Side-chain recognition between an antibody Fv and YbaQ

The starting design was an antibody Fv for which modelling found no dependable position on its target, the putative bacterial HTH-type transcriptional regulator YbaQ. All structures here were predicted by computer, and all outcomes were calculated from their interfaces rather than measured.

Target sequence: MKSLNIPAVPVHPGRILQEEFLTPLGITQTQLAKHISVPLRRVNEICRGRRSVSPQTAWLLSQAFGTTAQFWLNGQITYDLAVAKQENRIYDVGPIVKSTG

Starting design: VH: QVQLVQSGAEVKKPGSSVKVSCKASGYTENDFIANWVRQAPGQGLEYLGIIDRNLGKTNYNEKFKGRVTITADKSTSTAYMELSSLRSEDTAVYYCARHVFSDYDLEPGEQVWGQGTMVTVSS VL: DVVMTQSPLSLPVTLGQPASISCRSSQSLVDSNGFTYLYWFQQRPGQSPRRLIYQVSNRVSGVPDRFSGSGSGTDFTLKISRVEAEDVGVYYCMQNTLGSQTFGQGTKLEIK

Co-folded model of the target and the binder:
């Protein structure tokens, strides 16, 4: 498994969906919502960064655009980790088990 | 790291067609989108169109609709732009630009650009 | 069609001094969801263009922080806080609303 790069500035996968897929391809949020059979509000909230991409939605987006489902979920994981790190500057928990070198 | 290599310069007569290729080299796990832009000598940039390489969905600049065809061959990581009924005004450098996404890194706005292909249309 | 108008078209600047490029669109670039589809590109002499700024103000990874974008609606600005020799080139604004991309005329930045 390759390691994830955790950026200092969080990027929601819905931003990628809107900017790099929908807009350049001339696809409206309404068209996508109809195609994958989900409420428009769900697509809108994802694109605005107010709703997470769930595994079910990741599979639907992968089918719609021919990506892997992992593409969308890794984006969500990276975003969530970046937000958590930004909000929690200090982690004072050490390893529970010391390395026996 | 991904590099885009375009086909070589071409000299064409008016009324003919040209097909420019753009091949990705290096690691291209999620290489789904290809854009085409041109630049006439001494002029600004002009958008031609885009393709989703996996689904074959295209979106063309209306100015070129009917003359431009953008296609892709997923098995070779190559995108193509064909422009027909060439005129002297079509003399330009033609660029491809592609979004190459890793499953592990998302970078909005990031594109890789080819080196450009000079197409000269003259009698 | 959305027309993008840049000013100035030629911008001579002294090294180390700030530069400012204006871009105006013929209609609002804001969609019903609040996204603003305004982008900035740089083309250095003899090179392919590259994207600098996406959605008004967001720098693409690797773009120095001396570049900043701002604006709203129809009026947008690219600023370079301290011009360096490597900043010479032509700068384009571009809109991408409704899947229809158009570029401004370009602004040629030169060192005086």
């Amino acid at each position: 498994m390759k390691s994830l790069n955790i950026p200092a500035v969080p990027v929601h996968p819905g931003r990628i969906l809107q900017e790099e897929f929908l807009t350049p391809l001339g696809i409206t949020q309404t068209q996508l919502a109809k195609h994958i059979s989900v409420p428009l509000r769900r697509v809108n909230e994802i694109c605005r960064g107010r709703r997470s991409v769930s595994p079910q939605t990741a599979w639907l987006l992968s089918q719609a655009f021919g990506t892997t489902a992992q593409f969308w979920l890794n984006g969500q994981i990276t975003y969530d980790l970046a937000v958590a790190k930004q909000e929690n500057r200090i982690y004072d928990v050490g390893p529970i088990v010391k390395s026996t070198g | 790291q991904v590099q885009l290599v375009q086909s070589g310069a071409e000299v064409k007569k008016p009324g003919s067609s040209v097909k420019v290729s753009c091949k990705a080299s290096g690691y291209t796990e999620n290489d789904f989108i290809a854009n085409w832009v041109r630049q006439a000598p001494g002029q600004g940039l002009e958008y031609l169109g885009i393709i989703d390489r996996n689904l074959g969905k295209t979106n063309y600049n209306e100015k070129f609709k009917g003359r431009v065809t953008i296609t892709a061959d997923k098995s070779t990581s190559t995108a193509y732009m064909e422009l027909s009924s060439l005129r002297s005004e079509d003399t330009a450098v033609y660029y491809c630009a592609r979004h190459v996404f890793s499953d592990y890194d998302l970078e909005p706005g990031e594109q890789v650009w080819g080196q450009g292909t000079m197409v000269t249309v003259s009698s | 069609d959305v027309v993008m108008t840049q000013s100035p078209l030629s911008l001579p600047v002294t090294l180390g001094q700030p530069a400012s490029i204006s871009c105006r669109s013929s209609q609002s670039l804001v969609d019903s969801n609040g996204f603003t589809y305004l982008y900035w590109f740089q083309q250095r002499p003899g090179q392919s263009p590259r994207r600098l700024i996406y959605q008004v103000s967001n720098r693409v990874s690797g773009v120095p922080d001396r570049f900043s974008g701002s604006g709203s609606g129809t009026d947008f600005t690219l600023k370079i806080s301290r011009v360096e020799a490597e900043d010479v080139g032509v700068y384009y604004c571009m809109q991408n609303t409704l899947g229809s991309q158009t570029f401004g005329q370009g602004t040629k930045l030169e060192i005086k």

HC and LC mark residues of the binder's heavy and light chains, and residues without either label belong to the target. Numbering runs sequentially along each chain shown. Each variant was made from, and compared with, the best design up to that point, called the reference.

1. HC D52L, in CDR-H2, made predicted binding far stronger. The Fv now took up a defined position, with the leucine against the target's Phe21, Leu25 and Phe65. The uncertain starting pose allowed no comparison of contacts, but an aspartate would probably have been costly to bury among these nonpolar helix residues, which offer a carboxylate nothing in exchange for its water. This variant became the reference.

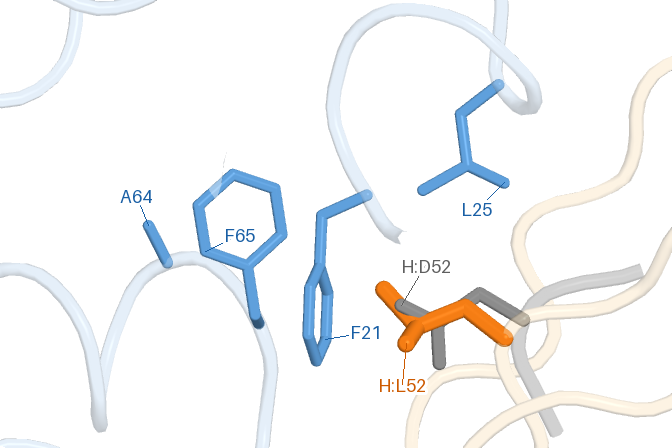
HC D52L is shown with the old side chain in gray, the new one in orange, and target residues Phe21, Leu25, Ala64 and Phe65 in blue. Here and below, any dashes link polar atoms that lie close in one sampled model; some don't hold up in repeat predictions, and the text doesn't count them.

2. With HC E107S, in CDR-H3, predicted binding was essentially unchanged. The glutamate had only grazed Ile16 and Glu20, and the serine lay just as loosely by Val11 and Ile16. Removing a negative charge near Glu20 brought no evident benefit, perhaps because the approach had been so marginal. The glutamate stayed.

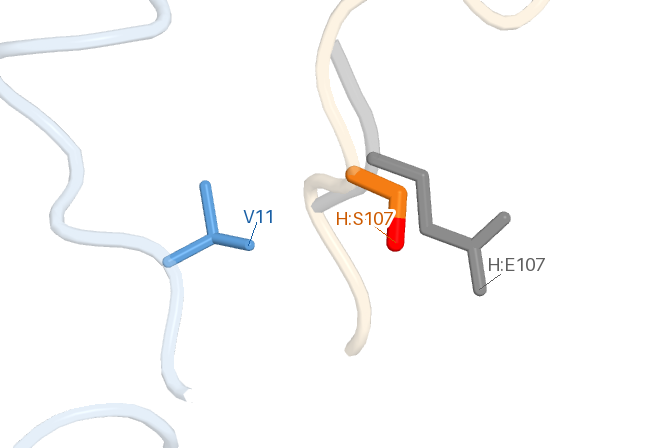
HC E107S is shown beside target Val11.

3. HC P108L, at the next position in the loop, left predicted binding about the same. Proline had rested on Val11, Arg15 and Ile16, whereas leucine leaned on Glu20. One packing arrangement appeared to have been traded for another of similar worth, and the change was not kept.

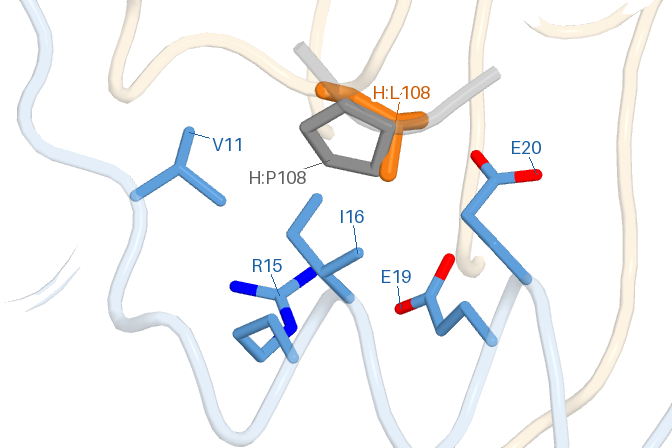
HC P108L appears with target Val11, Arg15, Ile16, Glu19 and Glu20.

4. The CDR-H3 change HC D105S had no clear effect on predicted binding. A glancing contact between the aspartate and Asn5 gave way to an equally faint one between the serine and Thr78, while HC Tyr104 lost its packing against Asn74. The carboxylate seemed to contribute little in this pose, and the reference stood.

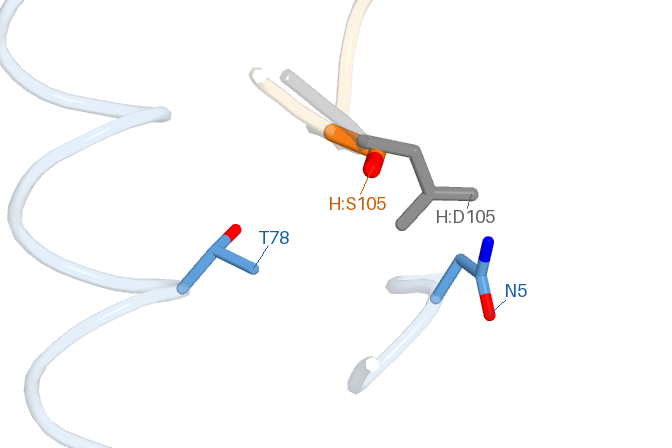
HC D105S is drawn with target Asn5 and Thr78.

5. When the same position was changed by HC D105N, predicted binding again held level. Asparagine, close to aspartate in shape but neutral, gave up the light touch on Asn5 and found no lasting partner. Together with the serine variant, this suggested that the charge here neither helped nor hindered much. Aspartate was retained.

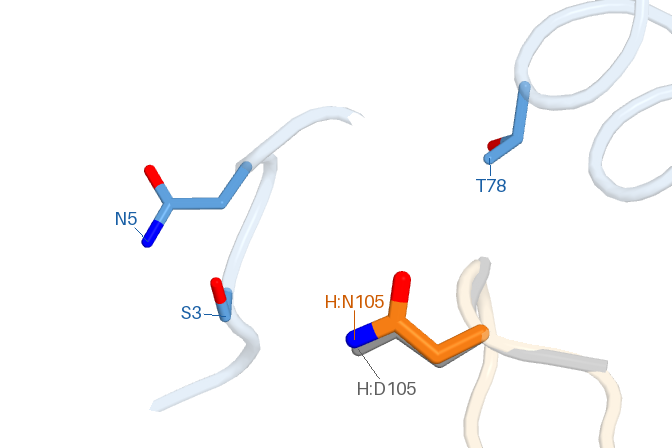
HC D105N is seen with target Ser3, Asn5 and Thr78.

6. HC I33L, in CDR-H1, improved predicted binding. Isoleucine had packed against Glu20 and Phe21; leucine preserved those contacts and also reached Leu25, although LC Phe35 came away from Arg48. The two side chains are isomers, so the gain probably came from shape: branching one carbon farther from the backbone may have suited the nonpolar patch already touched by HC Leu52. The change was carried forward in the new reference.

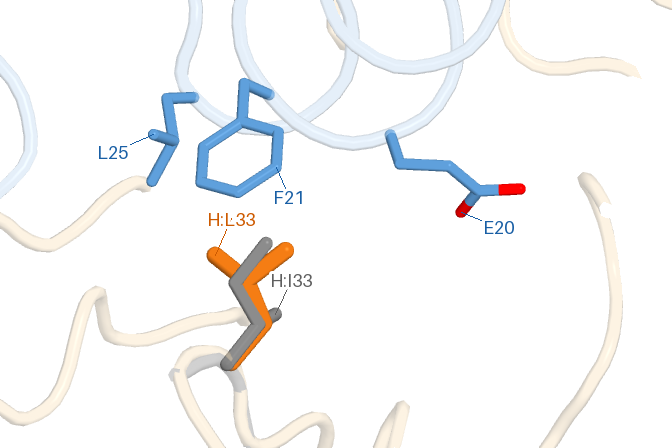
HC I33L is shown against target Glu20, Phe21 and Leu25.

7. LC N58W, in CDR-L2, made predicted binding neither stronger nor weaker. Where asparagine had barely reached Arg15, tryptophan lay against both Arg15 and Val9. An indole ring is a reasonable partner for either side chain, yet the added contact brought no advantage, for reasons the contacts did not reveal. The change was set aside.

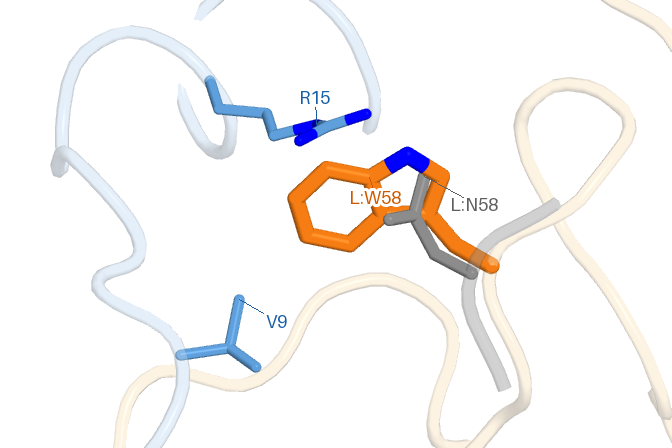
LC N58W appears beside target Val9 and Arg15.

8. After HC N54V, in CDR-H2, predicted binding remained much as before. The asparagine had formed a hydrogen bond to the backbone of Gly66, in a target loop, which the nonpolar valine merely brushed. The bond may have been worth little more than the bonds to water it replaced. The reference kept its asparagine.

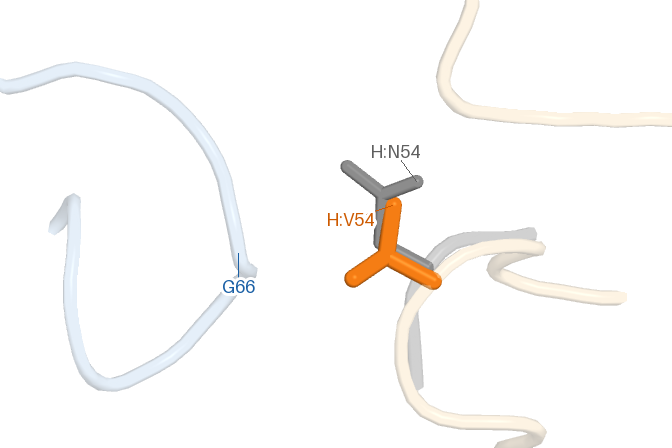
HC N54V is drawn next to target Gly66.

9. HC L33F put an aromatic ring into CDR-H1 and left predicted binding about level. Phenylalanine covered Glu20, Phe21 and Leu25, as leucine had. Elsewhere, HC Leu52 lost contact with Phe21, and HC Tyr104 with Asn74. The site apparently accepted a larger hydrophobic group, possibly at some expense to the surrounding packing. Leucine remained in place.

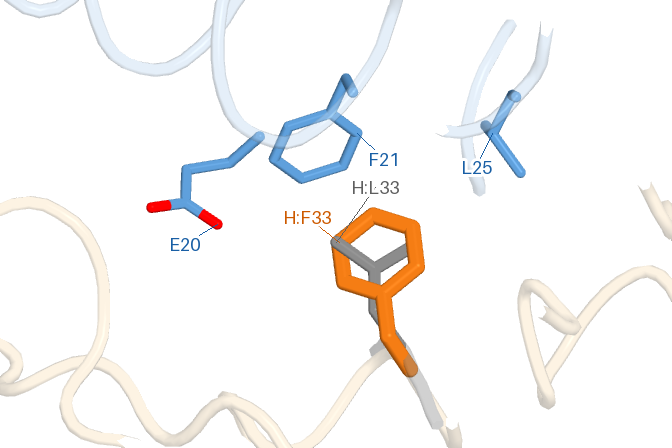
HC L33F is shown with target Glu20, Phe21 and Leu25.

10. For LC G99Q, in CDR-L3, predicted binding was effectively unchanged. The glycine had shared a backbone-to-backbone hydrogen bond with Thr23, while the glutamine made no persistent contact with the target. That bond therefore seemed dispensable, but the longer side chain offered nothing in return, and it was not adopted.

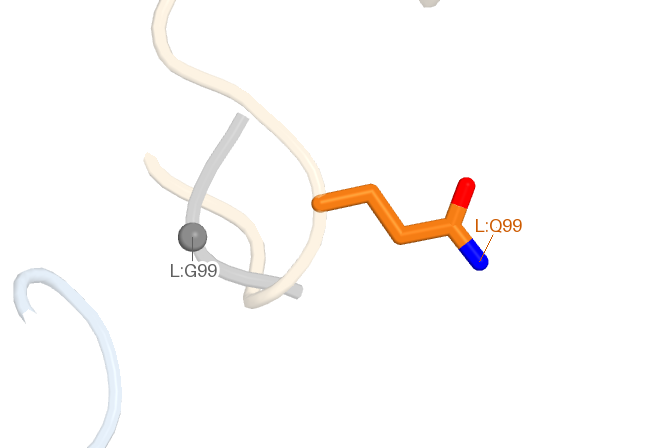
LC G99Q is shown with the old binder superimposed on the new pose and no target residue near enough to be drawn.

11. HC F32L, in CDR-H1, reduced predicted binding. The phenylalanine had spanned Phe21, Thr67 and Phe71, but leucine reached only Gly66 and Thr67. Packing also lapsed between HC Leu52 and Phe21, HC Leu55 and Gly66, and HC Tyr104 and Asn74. New hydrogen bonds from HC Asn30 and HC Asp103 to Thr68, and packing of HC Asp103 against Gln70, did not make up the difference. A broad ring probably bridged the target's aromatic residues in a way that leucine could not, and phenylalanine was kept.

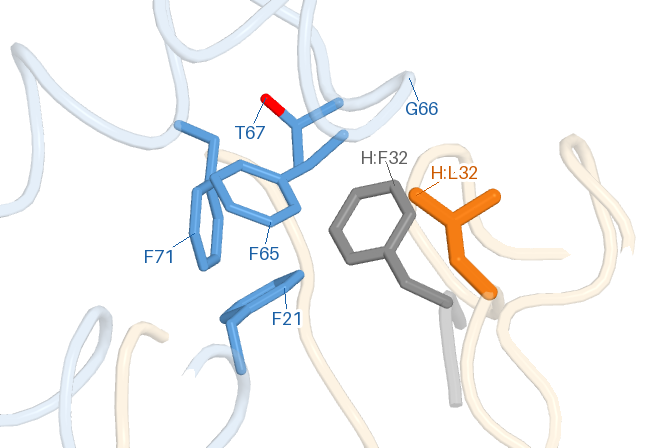
HC F32L appears among target Phe21, Phe65, Gly66, Thr67 and Phe71.

12. With HC L33N, predicted binding was weaker. Asparagine made a hydrogen bond to the backbone of Glu20 but gave up the leucine's packing against Glu20, Phe21 and Leu25. Since leucine and phenylalanine had done equally well here, and isoleucine less well than leucine, the position seemed to reward a nonpolar side chain with enough reach across this surface. The reference was retained.

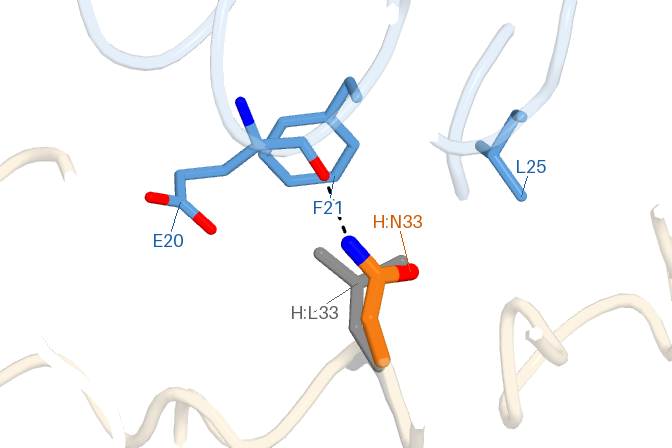
HC L33N is drawn with target Glu20, Phe21 and Leu25.

13. HC D103L, in CDR-H3, produced no appreciable difference in predicted binding. Both residues bonded to Asn74 through their own backbone, which may explain why such different side chains were interchangeable. Farther away, LC Asn33 gained hydrogen bonds to Gln18 and Gln29 and LC Phe35 returned to Arg48, while HC Leu52 left Phe21 and HC Leu55 left Gly66. These shifts may have offset one another, and the change was not carried forward.

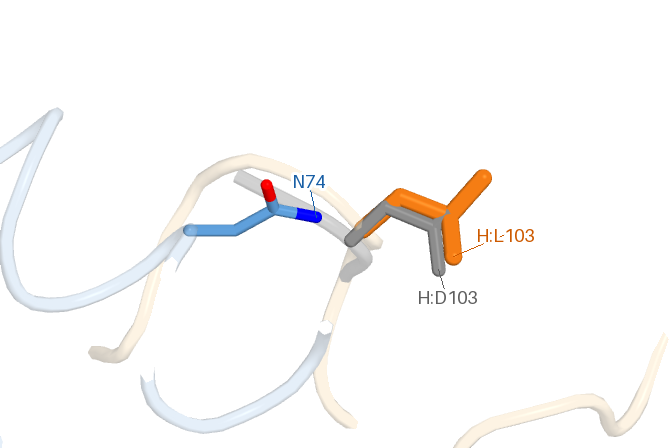
HC D103L is seen beside target Asn74.

14. HC H99N, at the start of CDR-H3, gave stronger predicted binding. Histidine had packed against Glu20 and hydrogen-bonded to it, whereas the smaller asparagine scarcely touched it. The pose shifted, however: HC Phe101 settled against Glu19 and Pro24, and the backbone of HC Ser102 bonded to Glu20. Contacts were lost between HC Leu33 and Leu25, HC Lys57 and Ile27, and HC Phe101 and Ile16. The benefit probably lay in a better seating of the loop along the target helix rather than in any contact of the asparagine itself. This variant became the reference.

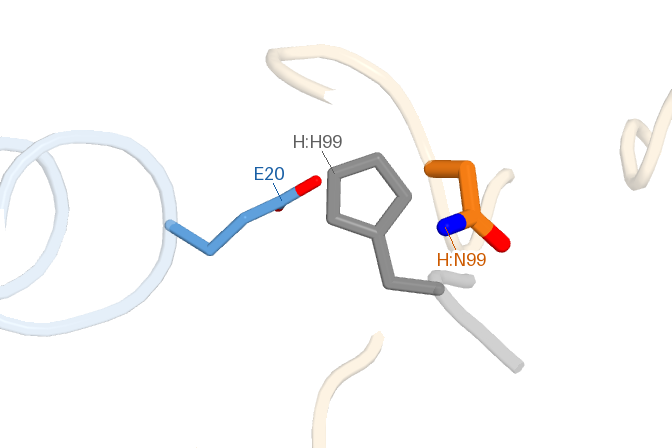
HC H99N is shown next to target Glu20.

15. HC Y27F, in CDR-H1, left predicted binding about where it had been. Tyrosine had rested on Lys2, while phenylalanine only skimmed Met1. The backbone of HC Phe101 gained a hydrogen bond to Glu20, and HC Phe32 lost its packing against Phe21. The tyrosine hydroxyl seemed to matter little at the target's N-terminus, and the reference stood.

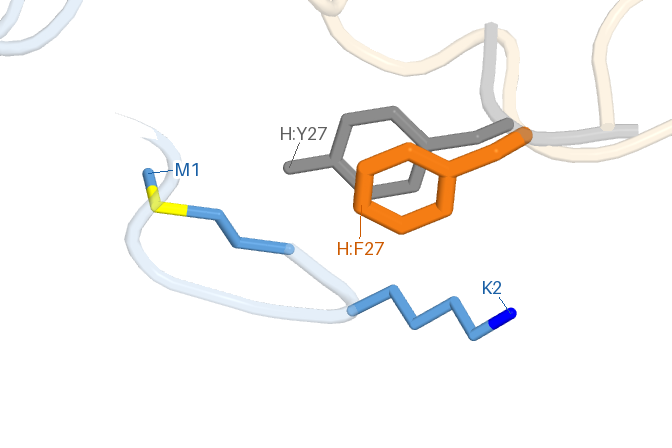
HC Y27F appears with target Met1 and Lys2.

16. Following HC N30D, also in CDR-H1, predicted binding was essentially unchanged. Aspartate kept the asparagine's contact with Phe71 and added a salt bridge to Lys2, while HC Phe32 parted from Phe21. An ion pair near a chain end may be worth little if it is mobile and well hydrated, or the lost packing may have cancelled its value. The change was not kept.

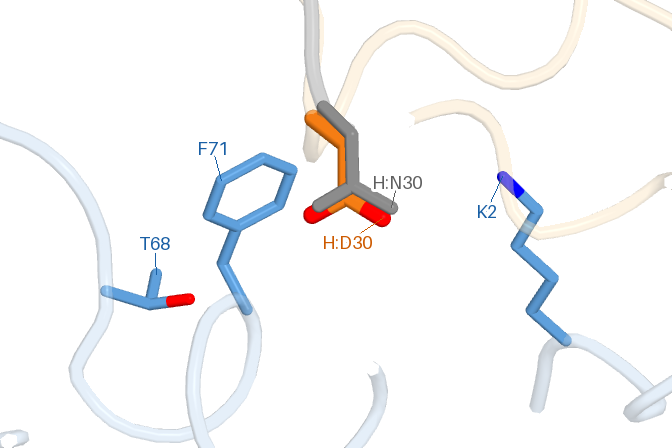
HC N30D is drawn with target Lys2, Thr68 and Phe71.

17. The framework change LC Y54F did not noticeably alter predicted binding. Tyrosine had lain against Arg15, and without its hydroxyl the ring had no consistent target contact. As with LC N58W, light-chain packing against Arg15 appeared to count for little. Tyrosine was retained.

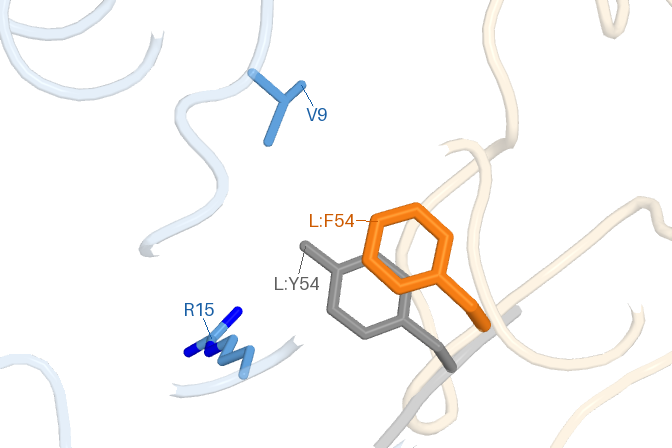
LC Y54F is shown with target Val9 and Arg15.

The best design overall was variant 14, which combined HC D52L, HC I33L and HC H99N. Its interface was modelled with confidence, and its predicted binding was far stronger than that of the starting design.

Final design: VH: QVQLVQSGAEVKKPGSSVKVSCKASGYTENDFLANWVRQAPGQGLEYLGIILRNLGKTNYNEKFKGRVTITADKSTSTAYMELSSLRSEDTAVYYCARNVFSDYDLEPGEQVWGQGTMVTVSS VL: DVVMTQSPLSLPVTLGQPASISCRSSQSLVDSNGFTYLYWFQQRPGQSPRRLIYQVSNRVSGVPDRFSGSGSGTDFTLKISRVEAEDVGVYYCMQNTLGSQTFGQGTKLEIK

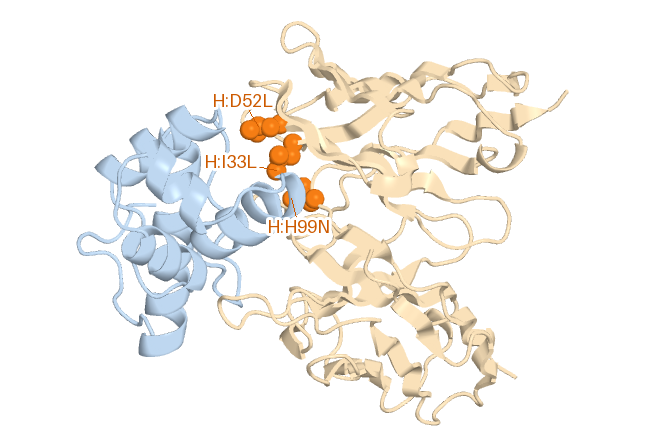
The whole final complex is shown with the target in pale blue, the binder in pale orange and the side chains that differ from the start as orange spheres.

Above all, the predictions favored nonpolar cover for the target surface formed by Phe21, Leu25, Phe65 and Phe71. That meant leucine at HC position 52, an aromatic ring at HC position 32, and leucine at HC position 33, where phenylalanine served about as well. At HC position 99 they preferred asparagine to histidine, in a pose that laid HC Phe101 and HC Ser102 along the helix bearing Glu19 and Glu20. In the final model HC Tyr104 also packed against Ile16 and Phe71, and LC Tyr39 and LC Gln55 hydrogen-bonded to Glu19, although no variant tested these residues.

The choices to avoid, by the same predictions, were aspartate at HC position 52, a polar amide at HC position 33, and a smaller aliphatic group in place of HC Phe32. Extra packing against Arg15, a salt bridge to Lys2 and the removal of single acidic side chains from CDR-H3 all made little difference. Modelled binding to YbaQ depended chiefly on well-shaped hydrophobic side chains over the nonpolar patch and, it appeared, on room for CDR-H3 to settle beside Glu20.